Client: The target is phosphoribosyl-AMP cyclohydrolase from Hyphomicrobiales.

Target sequence: MSMRNDQATASSEAAIEETRDFRPRFNEAGLLPCITQDAESGDVLMMAWMNREAVDLTLATGEVHYFSRSRNSLWKKGETSGAIQKLIELRIDCDQDCLLARVAVADRARTCHTGRGDCFYRIAEATPDGLRLRMRD

Starting antibody Fv: VH: EVQLVQSGAEVKKPGSSVKVSCKASGGTFSEYALSWVRQAPGQGLEWMGVINILLGFTNYAQKFQGRVTITADESTSTAYMELSSLRSEDTAVYYCARLDTSSIELDSWGQGTLVTVSS VL: NFMLTQPHSVSESPGKTVTISCTRSSGSIDSQPLQWYQQRPGSAPTTVIYEGSKRPSGVPDRFSGSIDSSSNSASLTISGLKTEDEADYYCQSLDTKLIELVFGGGTKLTVL

Predicted starting complex, target first:
């Protein structure tokens, strides 16, 4: 059996952190989390799931597509609302099991269906009676 | 307004390769996704592949996998399609076209390049 | 993998209405946008309908498109036919599993 990396090792899976091959590690449901970040500000906008089809379509079109677990279907962010997430750069983490999509958005205020510029607008506060949420702004 | 201007007609021998160019103007080239579509004489349209310029991502129709290479040169705003191991059935008009990423429409087409493969 | 099937040819008299069908073989025709292109001899295709029913600027309103989910088909309807409408017509959609554009086989419209 031939080895196919530049260093020709027997443990190519152990080299996942160093390979130049794009080999995303989808979970057992065929899904990969994607953190979406505003490329200009650095703000994290949202997190959603992608299957292989969503990843490939995002790369082909340059517009971010997710997989909706509840609808069991592809979902193009902003298709109805106009808040299209235009992909500037796609990164993957060291284990290749999480994506970071750096995007430009035409209408930041429509990123969240609640009318907010990101979906992480609530802060968890520890209290003696458990966690509570506080609006960030 | 986007305009796509292709290289001129070519006559090729079987077994050789052809490289067709597509020069774009009227927008920001790096933001384009460009497809190549061919049409044999008297036949329908056949999609060959796409390149997303900014991301450098390419995808090829299964029929052409291994024979087609689509590239782009941002400095000249020009995309290229190279088809290797030519056969007589590759005789066709080859079009480049811009993919509208919202509608998935080919919304601007080049004038076409006739490639004739004769033995 | 799916196919888009069109009639090979249709014909009709000037002033009349013609409908060209485009039937998707598997998966829902509603799953992706569907386009219609017109191609005159010796010319590149041009869009007459995009996203199932929308017309680009400059396309006459006698061109209309529709989707019938129950038959899994799209239709291009041209009313008030003119001799200049004589052309080949192609429908097109996207196969998201292969990331391939899929064209119908084309329909030759003859205006008698």
């Amino acid at each position: 059996m031939s080895m196919r990396n530049d260093q020709a090792t027997a443990s190519s899976e152990a080299a996942i952190e160093e390979t130049r091959d794009f080999r995303p590690r989808f979970n057992e449901a065929g899904l990969l989390p994607c953190i979406t970040q505003d490329a200009e500000s650095g703000d994290v906008l949202m997190m959603a799931w992608m299957n292989r089809e969503a990843v490939d379509l995002t790369l082909a079109t340059g517009e971010v597509h997710y997989f909706s677990r509840s609808r069991n279907s592809l979902w193009k962010k902003g298709e109805t609302s106009g808040a299209i997430q235009k992909l500037i750069e796609l990164r993957i983490d060291c284990d290749q099991d999480c994506l970071l999509a750096r995007v430009a958005v035409a209408d930041r205020a429509r990123t969240c269906h609640t009318g907010r510029g990101d979906c992480f607008y609530r802060i968890a506060e520890a209290t003696p009676d458990g966690l509570r949420l506080r609006m960030r702004d | 307004e986007v305009q796509l201007v292709q290289s001129g007609a070519e006559v090729k021998k079987p077994g050789s390769s052809v490289k067709v160019s597509c020069k774009a103007s009227g927008g920001t080239f790096s933001e384009y996704a460009l497809s190549w579509v061919r049409q044999a004489p008297g036949q329908g349209l056949e999609w060959m592949g796409v390149i997303n310029i900014l991301l450098g991502f390419t995808n090829y129709a299964q029929k052409f996998q291994g024979r087609v290479t689509i590239t782009a040169d941002e400095s000249t705003s020009t995309a290229y399609m190279e088809l290797s191991s030519l056969r007589s059935e590759d005789t066709a008009v080859y079009y480049c076209a811009r993919l509208d990423t919202s509608s998935i429409e080919l919304d601007s087409w080049g004038q076409g390049t006739l490639v004739t493969v004769s033995s | 993998n799916f196919m888009l099937t069109q009639p090979h040819s249709v014909s009709e008299s000037p002033g009349k209405t013609v409908t060209i069908s485009c039937t998707r073989s598997s998966g829902s025709i509603d799953s992706q946008p569907l386009q219609w292109y017109q191609q005159r001899p010796g010319s590149a295709p041009t869009t007459v309908i995009y996203e199932g029913s929308k017309r680009p600027s400059g396309v006459p309103d006698r061109f209309s498109g529709s989707i019938d989910s129950s038959s899994n088909s799209a239709s291009l309807t041209i009313s008030g036919l003119k001799t200049e409408d004589e052309a080949d017509y192609y429908c097109q959609s996207l196969d998201t599993k292969l990331i391939e554009l899929v064209f119908g086989g084309g329909t030759k419209l003859t205006v008698l």

Consultant: All the structures and binding effects we discuss are computed predictions, and none is measured.

Client: The first round is H:E31Y, with each chain numbered sequentially, H: and L: marking the heavy and light chains, and target residues unprefixed. H:E31, in CDR-H1, lies against K86 and forms a salt bridge with it. Does the swap push predicted affinity up or down?

Consultant: Down, by a long way. The variant has no reliable pose, but tyrosine cannot supply a negative charge opposite K86, which is the likely cost. The starting design remains the current lead.

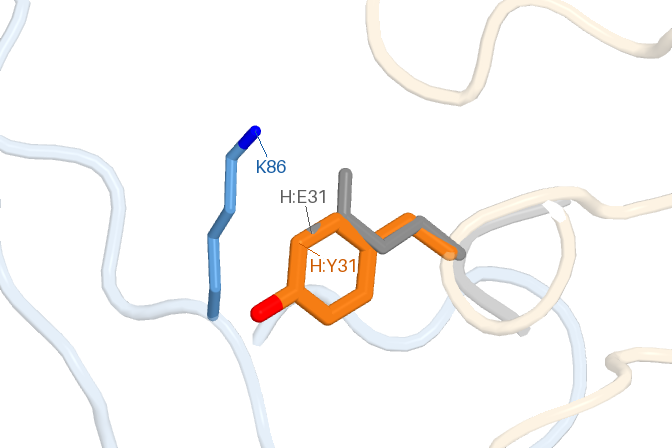
H:E31Y beside target K86, with the old side chain gray, the new one orange and target residues blue. Throughout, dashed lines are the polar contacts of just the one model drawn; some don't hold up in repeat predictions, and the text doesn't count them.

Client: H:T101, in CDR-H3, touches T61 and E63, hydrogen-bonds to E63, and bonds through its backbone to K76. Comment on whether H:T101H favours or disfavours binding.

Consultant: It strongly disfavours predicted binding. The new contacts are uncertain, though an imidazole ring is probably too bulky to stand in for threonine's small, hydroxyl-bearing side chain.

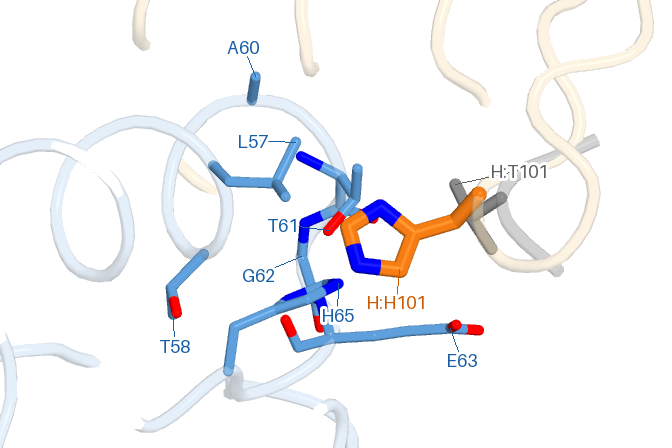
H:T101H laid onto the earlier design's pose, with target L57, T58, A60, T61, G62, E63 and H65.

Client: H:L55, in CDR-H2, rests against target L59 and L87. Classify H:L55G as affinity-enhancing, affinity-reducing or neutral.

Consultant: Affinity-reducing in the prediction, and severely so. No trustworthy pose emerges. Glycine presumably leaves the two target leucines uncovered, and may also loosen the loop.

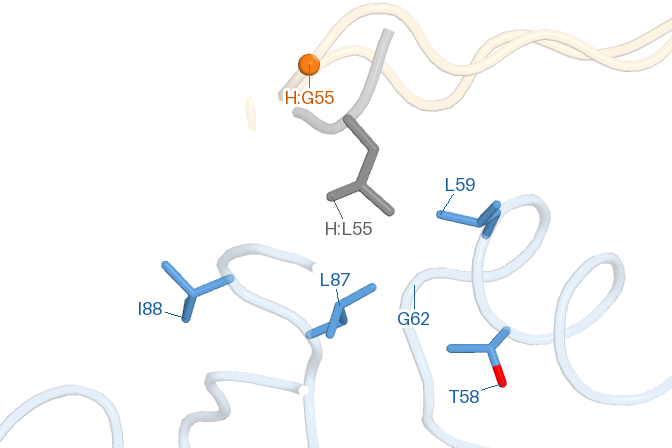
H:L55G laid onto the earlier design's pose, with target T58, L59, G62, L87 and I88.

Client: H:I104, in CDR-H3, only grazes T61. Does H:I104H strengthen binding?

Consultant: No, modelled binding gets weaker, and the variant cannot be placed with confidence. So faint a contact does not explain the loss; perhaps isoleucine helps support the loop.

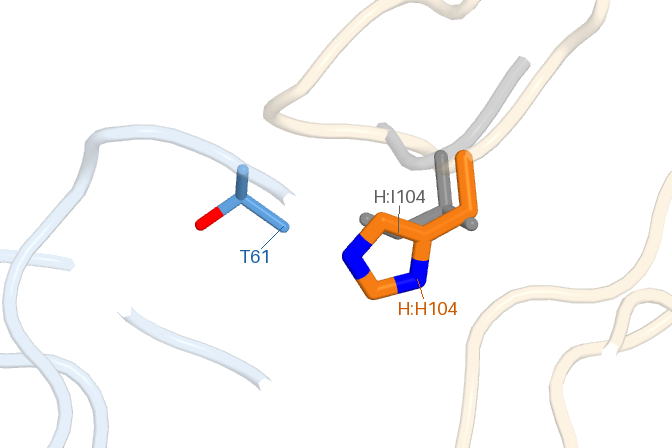
H:I104H beside target T61.

Client: This round pairs H:E31Q, at the salt bridge to K86, with H:N52V in CDR-H2, where asparagine hydrogen-bonds to the backbone of A60. Is it true, as my colleague thinks, that this variant binds more poorly than the current lead?

Consultant: Yes, it is predicted to bind far more poorly. There is no dependable pose, but glutamine lacks the charge and valine's side chain cannot hydrogen-bond. Either loss could matter, and this round cannot separate them.

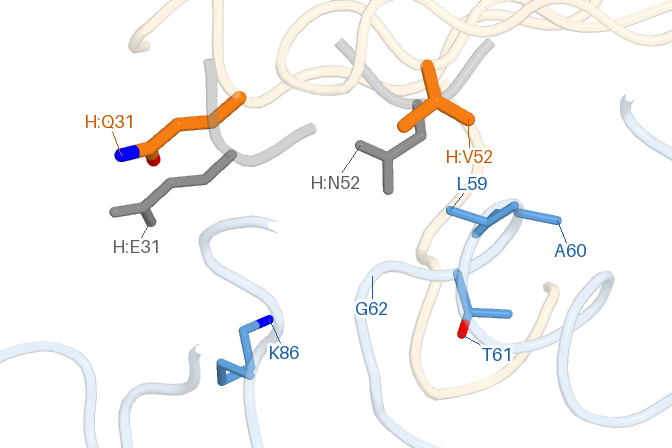
H:N52V and H:E31Q with target L59, A60, T61, G62 and K86.

Client: H:L54 in CDR-H2 brushes L87 and I88, while H:S102 in CDR-H3 lightly meets E63 and K76. Does H:L54I with H:S102P improve binding?

Consultant: No, the pair makes computed binding much worse and leaves the pose unresolved. Proline could distort CDR-H3, or isoleucine's branching could disturb CDR-H2, but the slight original contacts settle neither idea.

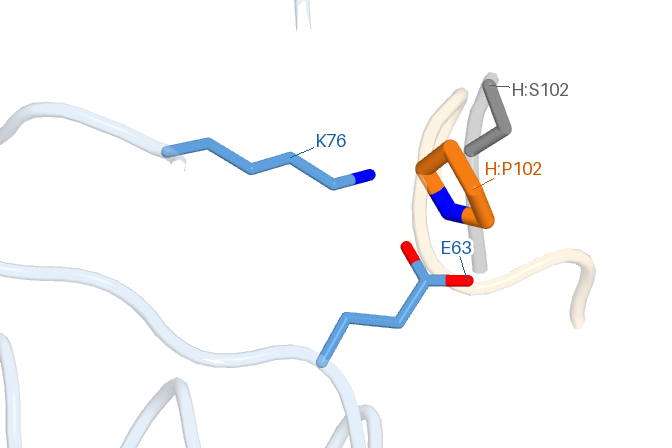
H:S102P laid onto the earlier design's pose, with target E63 and K76.

Client: In CDR-H2, H:F57 sits against target L59 and A60, and H:N59 has no lasting target contact. I'd welcome your opinion on whether H:F57Y with H:N59L pushes affinity up or down.

Consultant: Up, by prediction, so both swaps enter the current lead. H:Y57 keeps the ring's contacts and adds packing and a hydrogen bond to D56, which H:L59 also touches. Elsewhere, H:N52 settles against A60 and, in CDR-L3, L:L94 meets L57, L:I99 shifts from D56 to E53, and L:T96 loses its hydrogen bond to E53. Fuller coverage of this target helix probably helps, though neither swap can take the credit alone.

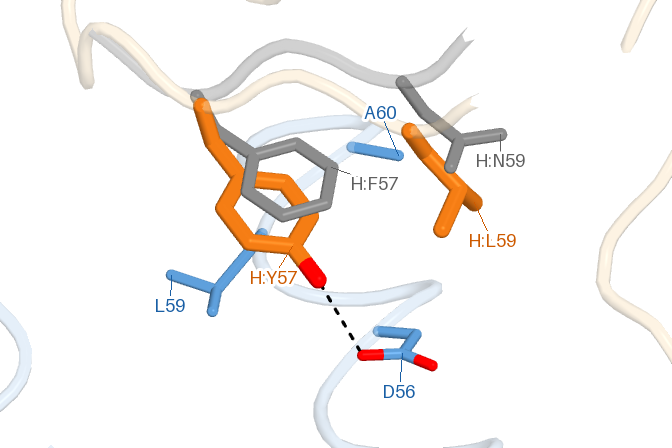
H:F57Y and H:N59L with target D56, L59 and A60.

Client: L:I99 now lies against E53 and L57. Comment on whether L:I99Y favours or disfavours binding.

Consultant: It is expected to disfavour binding heavily. Without a credible pose, I can only infer that a large ring with a polar tip fits beside L57 less well than compact, nonpolar isoleucine.

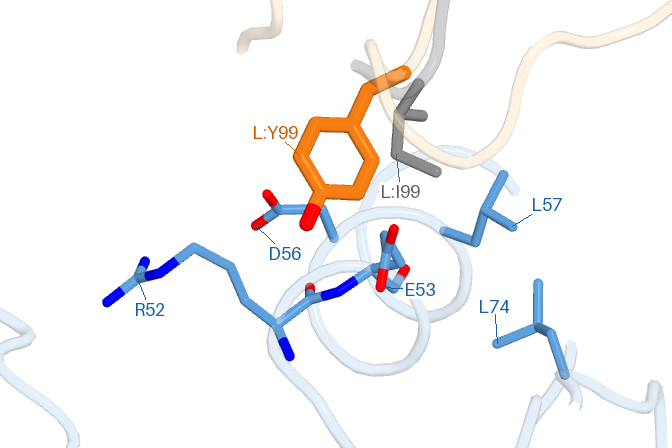
L:I99Y with target R52, E53, D56, L57 and L74.

Client: H:N52 both touches A60 and hydrogen-bonds to its backbone. Would you classify H:N52F as affinity-enhancing, affinity-reducing or neutral?

Consultant: Sharply affinity-reducing, as modelled, with no settled pose. Phenylalanine cannot make that hydrogen bond and may crowd the helix. A need for a small polar side chain would also fit the earlier variant containing H:N52V.

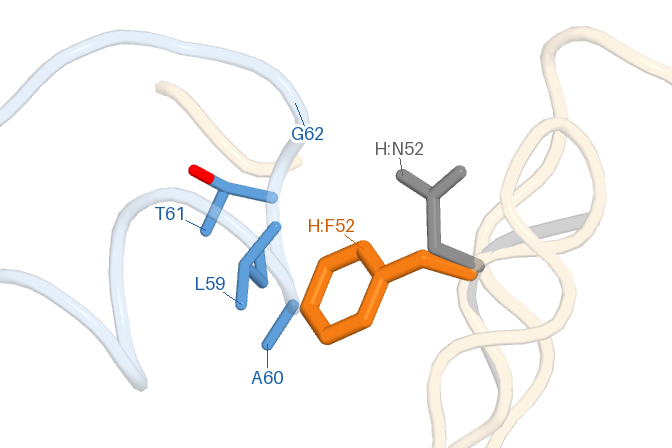
H:N52F laid onto the earlier design's pose, with target L59, A60, T61 and G62.

Client: H:L55 still covers target L59 and L87. Does H:L55F strengthen binding?

Consultant: Yes, it strengthens predicted binding and joins the current lead. H:F55 lies against L87 and I88 on a target strand, although H:T101 loses its backbone hydrogen bond to K76. Taken with the glycine result, this suggests that the patch rewards more hydrophobic surface.

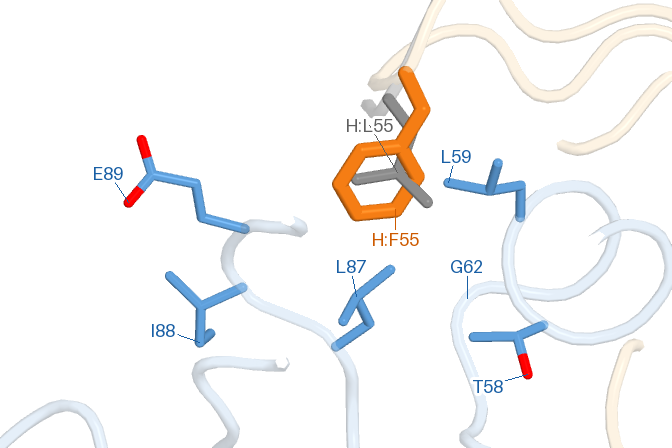
H:L55F with target T58, L59, G62, L87, I88 and E89.

Client: Its neighbour H:L54 now has no consistent target contact. My colleague thinks the H:L54K variant binds more poorly than the current lead. Is that true?

Consultant: No, it is predicted to bind more strongly, and the swap is carried forward. H:K54 only skims L87, so the contacts do not explain the gain. Lysine may simply suit an exposed position better than leucine.

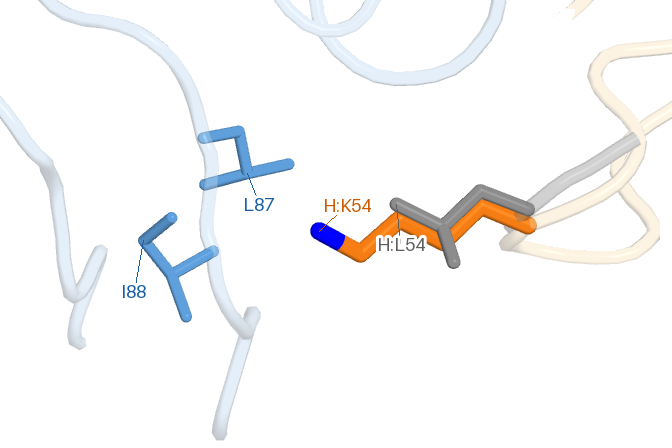
H:L54K with target L87 and I88.

Client: L:I99 remains against E53 and L57. Does L:I99H improve binding?

Consultant: No, it makes computed binding worse. Histidine touches E53 and D56 and hydrogen-bonds to D56, but gives up L57, which L:T96 now meets. The new bond apparently does not repay the loss of isoleucine's nonpolar fit.

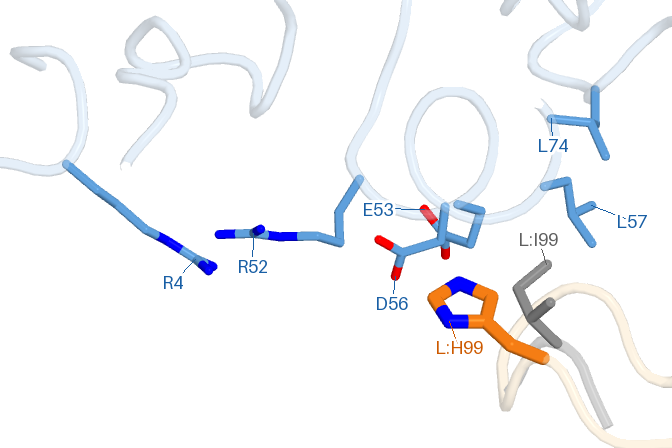
L:I99H with target R4, R52, E53, D56, L57 and L74.

Client: H:S102 now bonds through its backbone to K76, while L:L98 in CDR-L3 makes no regular contact. Does H:S102Y with L:L98W push affinity up or down?

Consultant: Down, in the prediction. H:Y102 keeps the K76 bond, adds a hydrogen bond to the backbone of E79 and leans on I84, while L:W98 finds no stable partner on the target. These contacts do not account for the decline. Either bulky ring might strain its loop, and neither is kept.

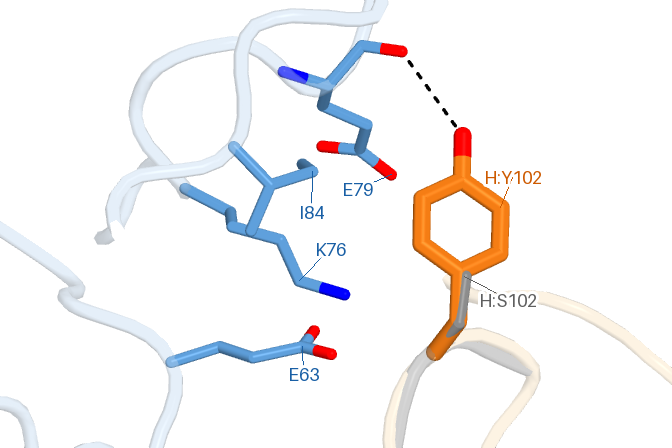
H:S102Y with target E63, K76, E79 and I84.

Client: H:L59 rests on D56 and A60, and L:I99 on E53 and L57. Comment on whether H:L59H with L:I99A favours or disfavours binding.

Consultant: The pair greatly disfavours modelled binding. H:H59 scarcely reaches D56, and L:A99 only brushes D56 and L57. H:Y57 gains contact with A60, L:T96 with L57, and H:T101 recovers its backbone bond to K76. Thinner packing along the helix probably outweighs those gains, though each swap's share is unknown.

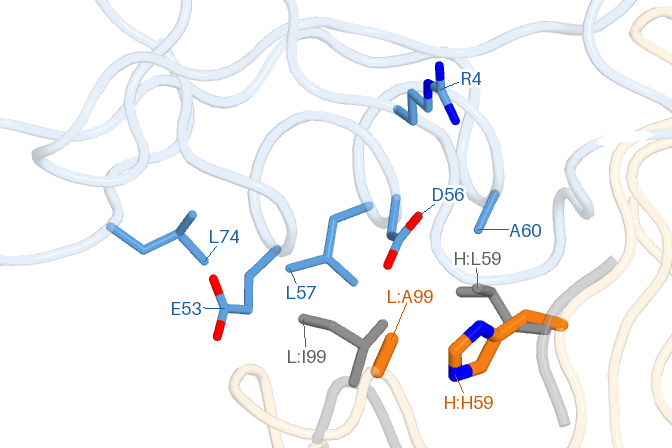
L:I99A and H:L59H with target R4, E53, D56, L57, A60 and L74.

Client: H:L59T alone replaces that same leucine over D56 and A60. Classify it as affinity-enhancing, affinity-reducing or neutral.

Consultant: Affinity-reducing, by a wide predicted margin. Threonine makes no sustained target contact. H:Y57 picks up A60, but L:L94 leaves L57 and L:I99 moves from E53 to D56. Leucine's longer nonpolar side chain seems to reach the helix and help seat the light chain beside it.

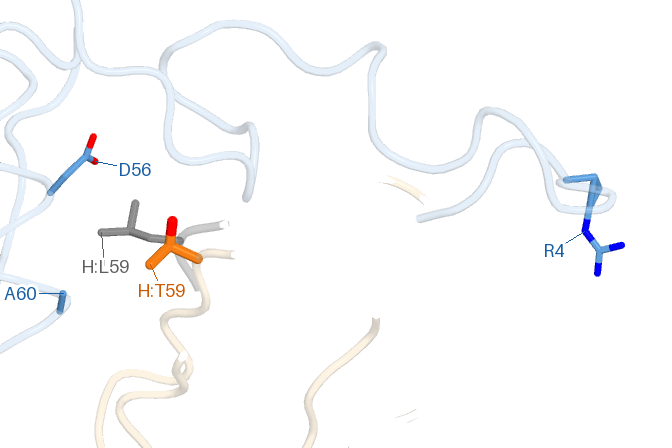
H:L59T with target R4, D56 and A60.

Client: Which design comes out best overall?

Consultant: The one carrying H:L54K, H:L55F, H:F57Y and H:N59L. Its predicted binding is far better than the starting design's, and its modelled interface is moderately confident.

Final sequence: VH: EVQLVQSGAEVKKPGSSVKVSCKASGGTFSEYALSWVRQAPGQGLEWMGVINIKFGYTLYAQKFQGRVTITADESTSTAYMELSSLRSEDTAVYYCARLDTSSIELDSWGQGTLVTVSS VL: NFMLTQPHSVSESPGKTVTISCTRSSGSIDSQPLQWYQQRPGSAPTTVIYEGSKRPSGVPDRFSGSIDSSSNSASLTISGLKTEDEADYYCQSLDTKLIELVFGGGTKLTVL

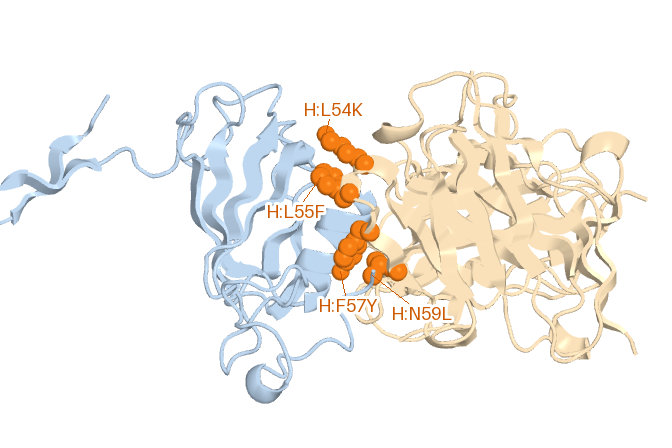
The whole final complex, with the target pale blue, the binder pale orange and side chains that differ from the start as orange spheres.

Client: What does this target want from a binder?

Consultant: The predictions favour close, largely hydrophobic coverage of the helix from E53 to T61 and the neighbouring strand. In CDR-H2, that means aromatic H:F55 over target L59, L87 and I88, H:Y57 offering a hydrogen bond to D56, and aliphatic H:L59 over D56 and A60. Lysine is preferred to leucine at the peripheral H:54. In CDR-L3, nonpolar L:I99 covers E53 and L57, supported by L:L94 on L57 and L:T96 on L74.

They also favour small polar residues at the hydrogen-bonding sites: H:N52 for the A60 backbone and H:T101 for E63, alongside the backbone bond from H:S102 to K76. Acidic H:E31 and nonpolar H:I104 look worth keeping, although neither is among the final design's steady contacts.

The swaps to avoid, on these predictions, are rings at H:52, H:101 or L:99, removal of the side chain at H:55, and a short polar residue at H:59. An added hydrogen bond is not enough to justify a swap, since variants that gain one can still lose predicted affinity.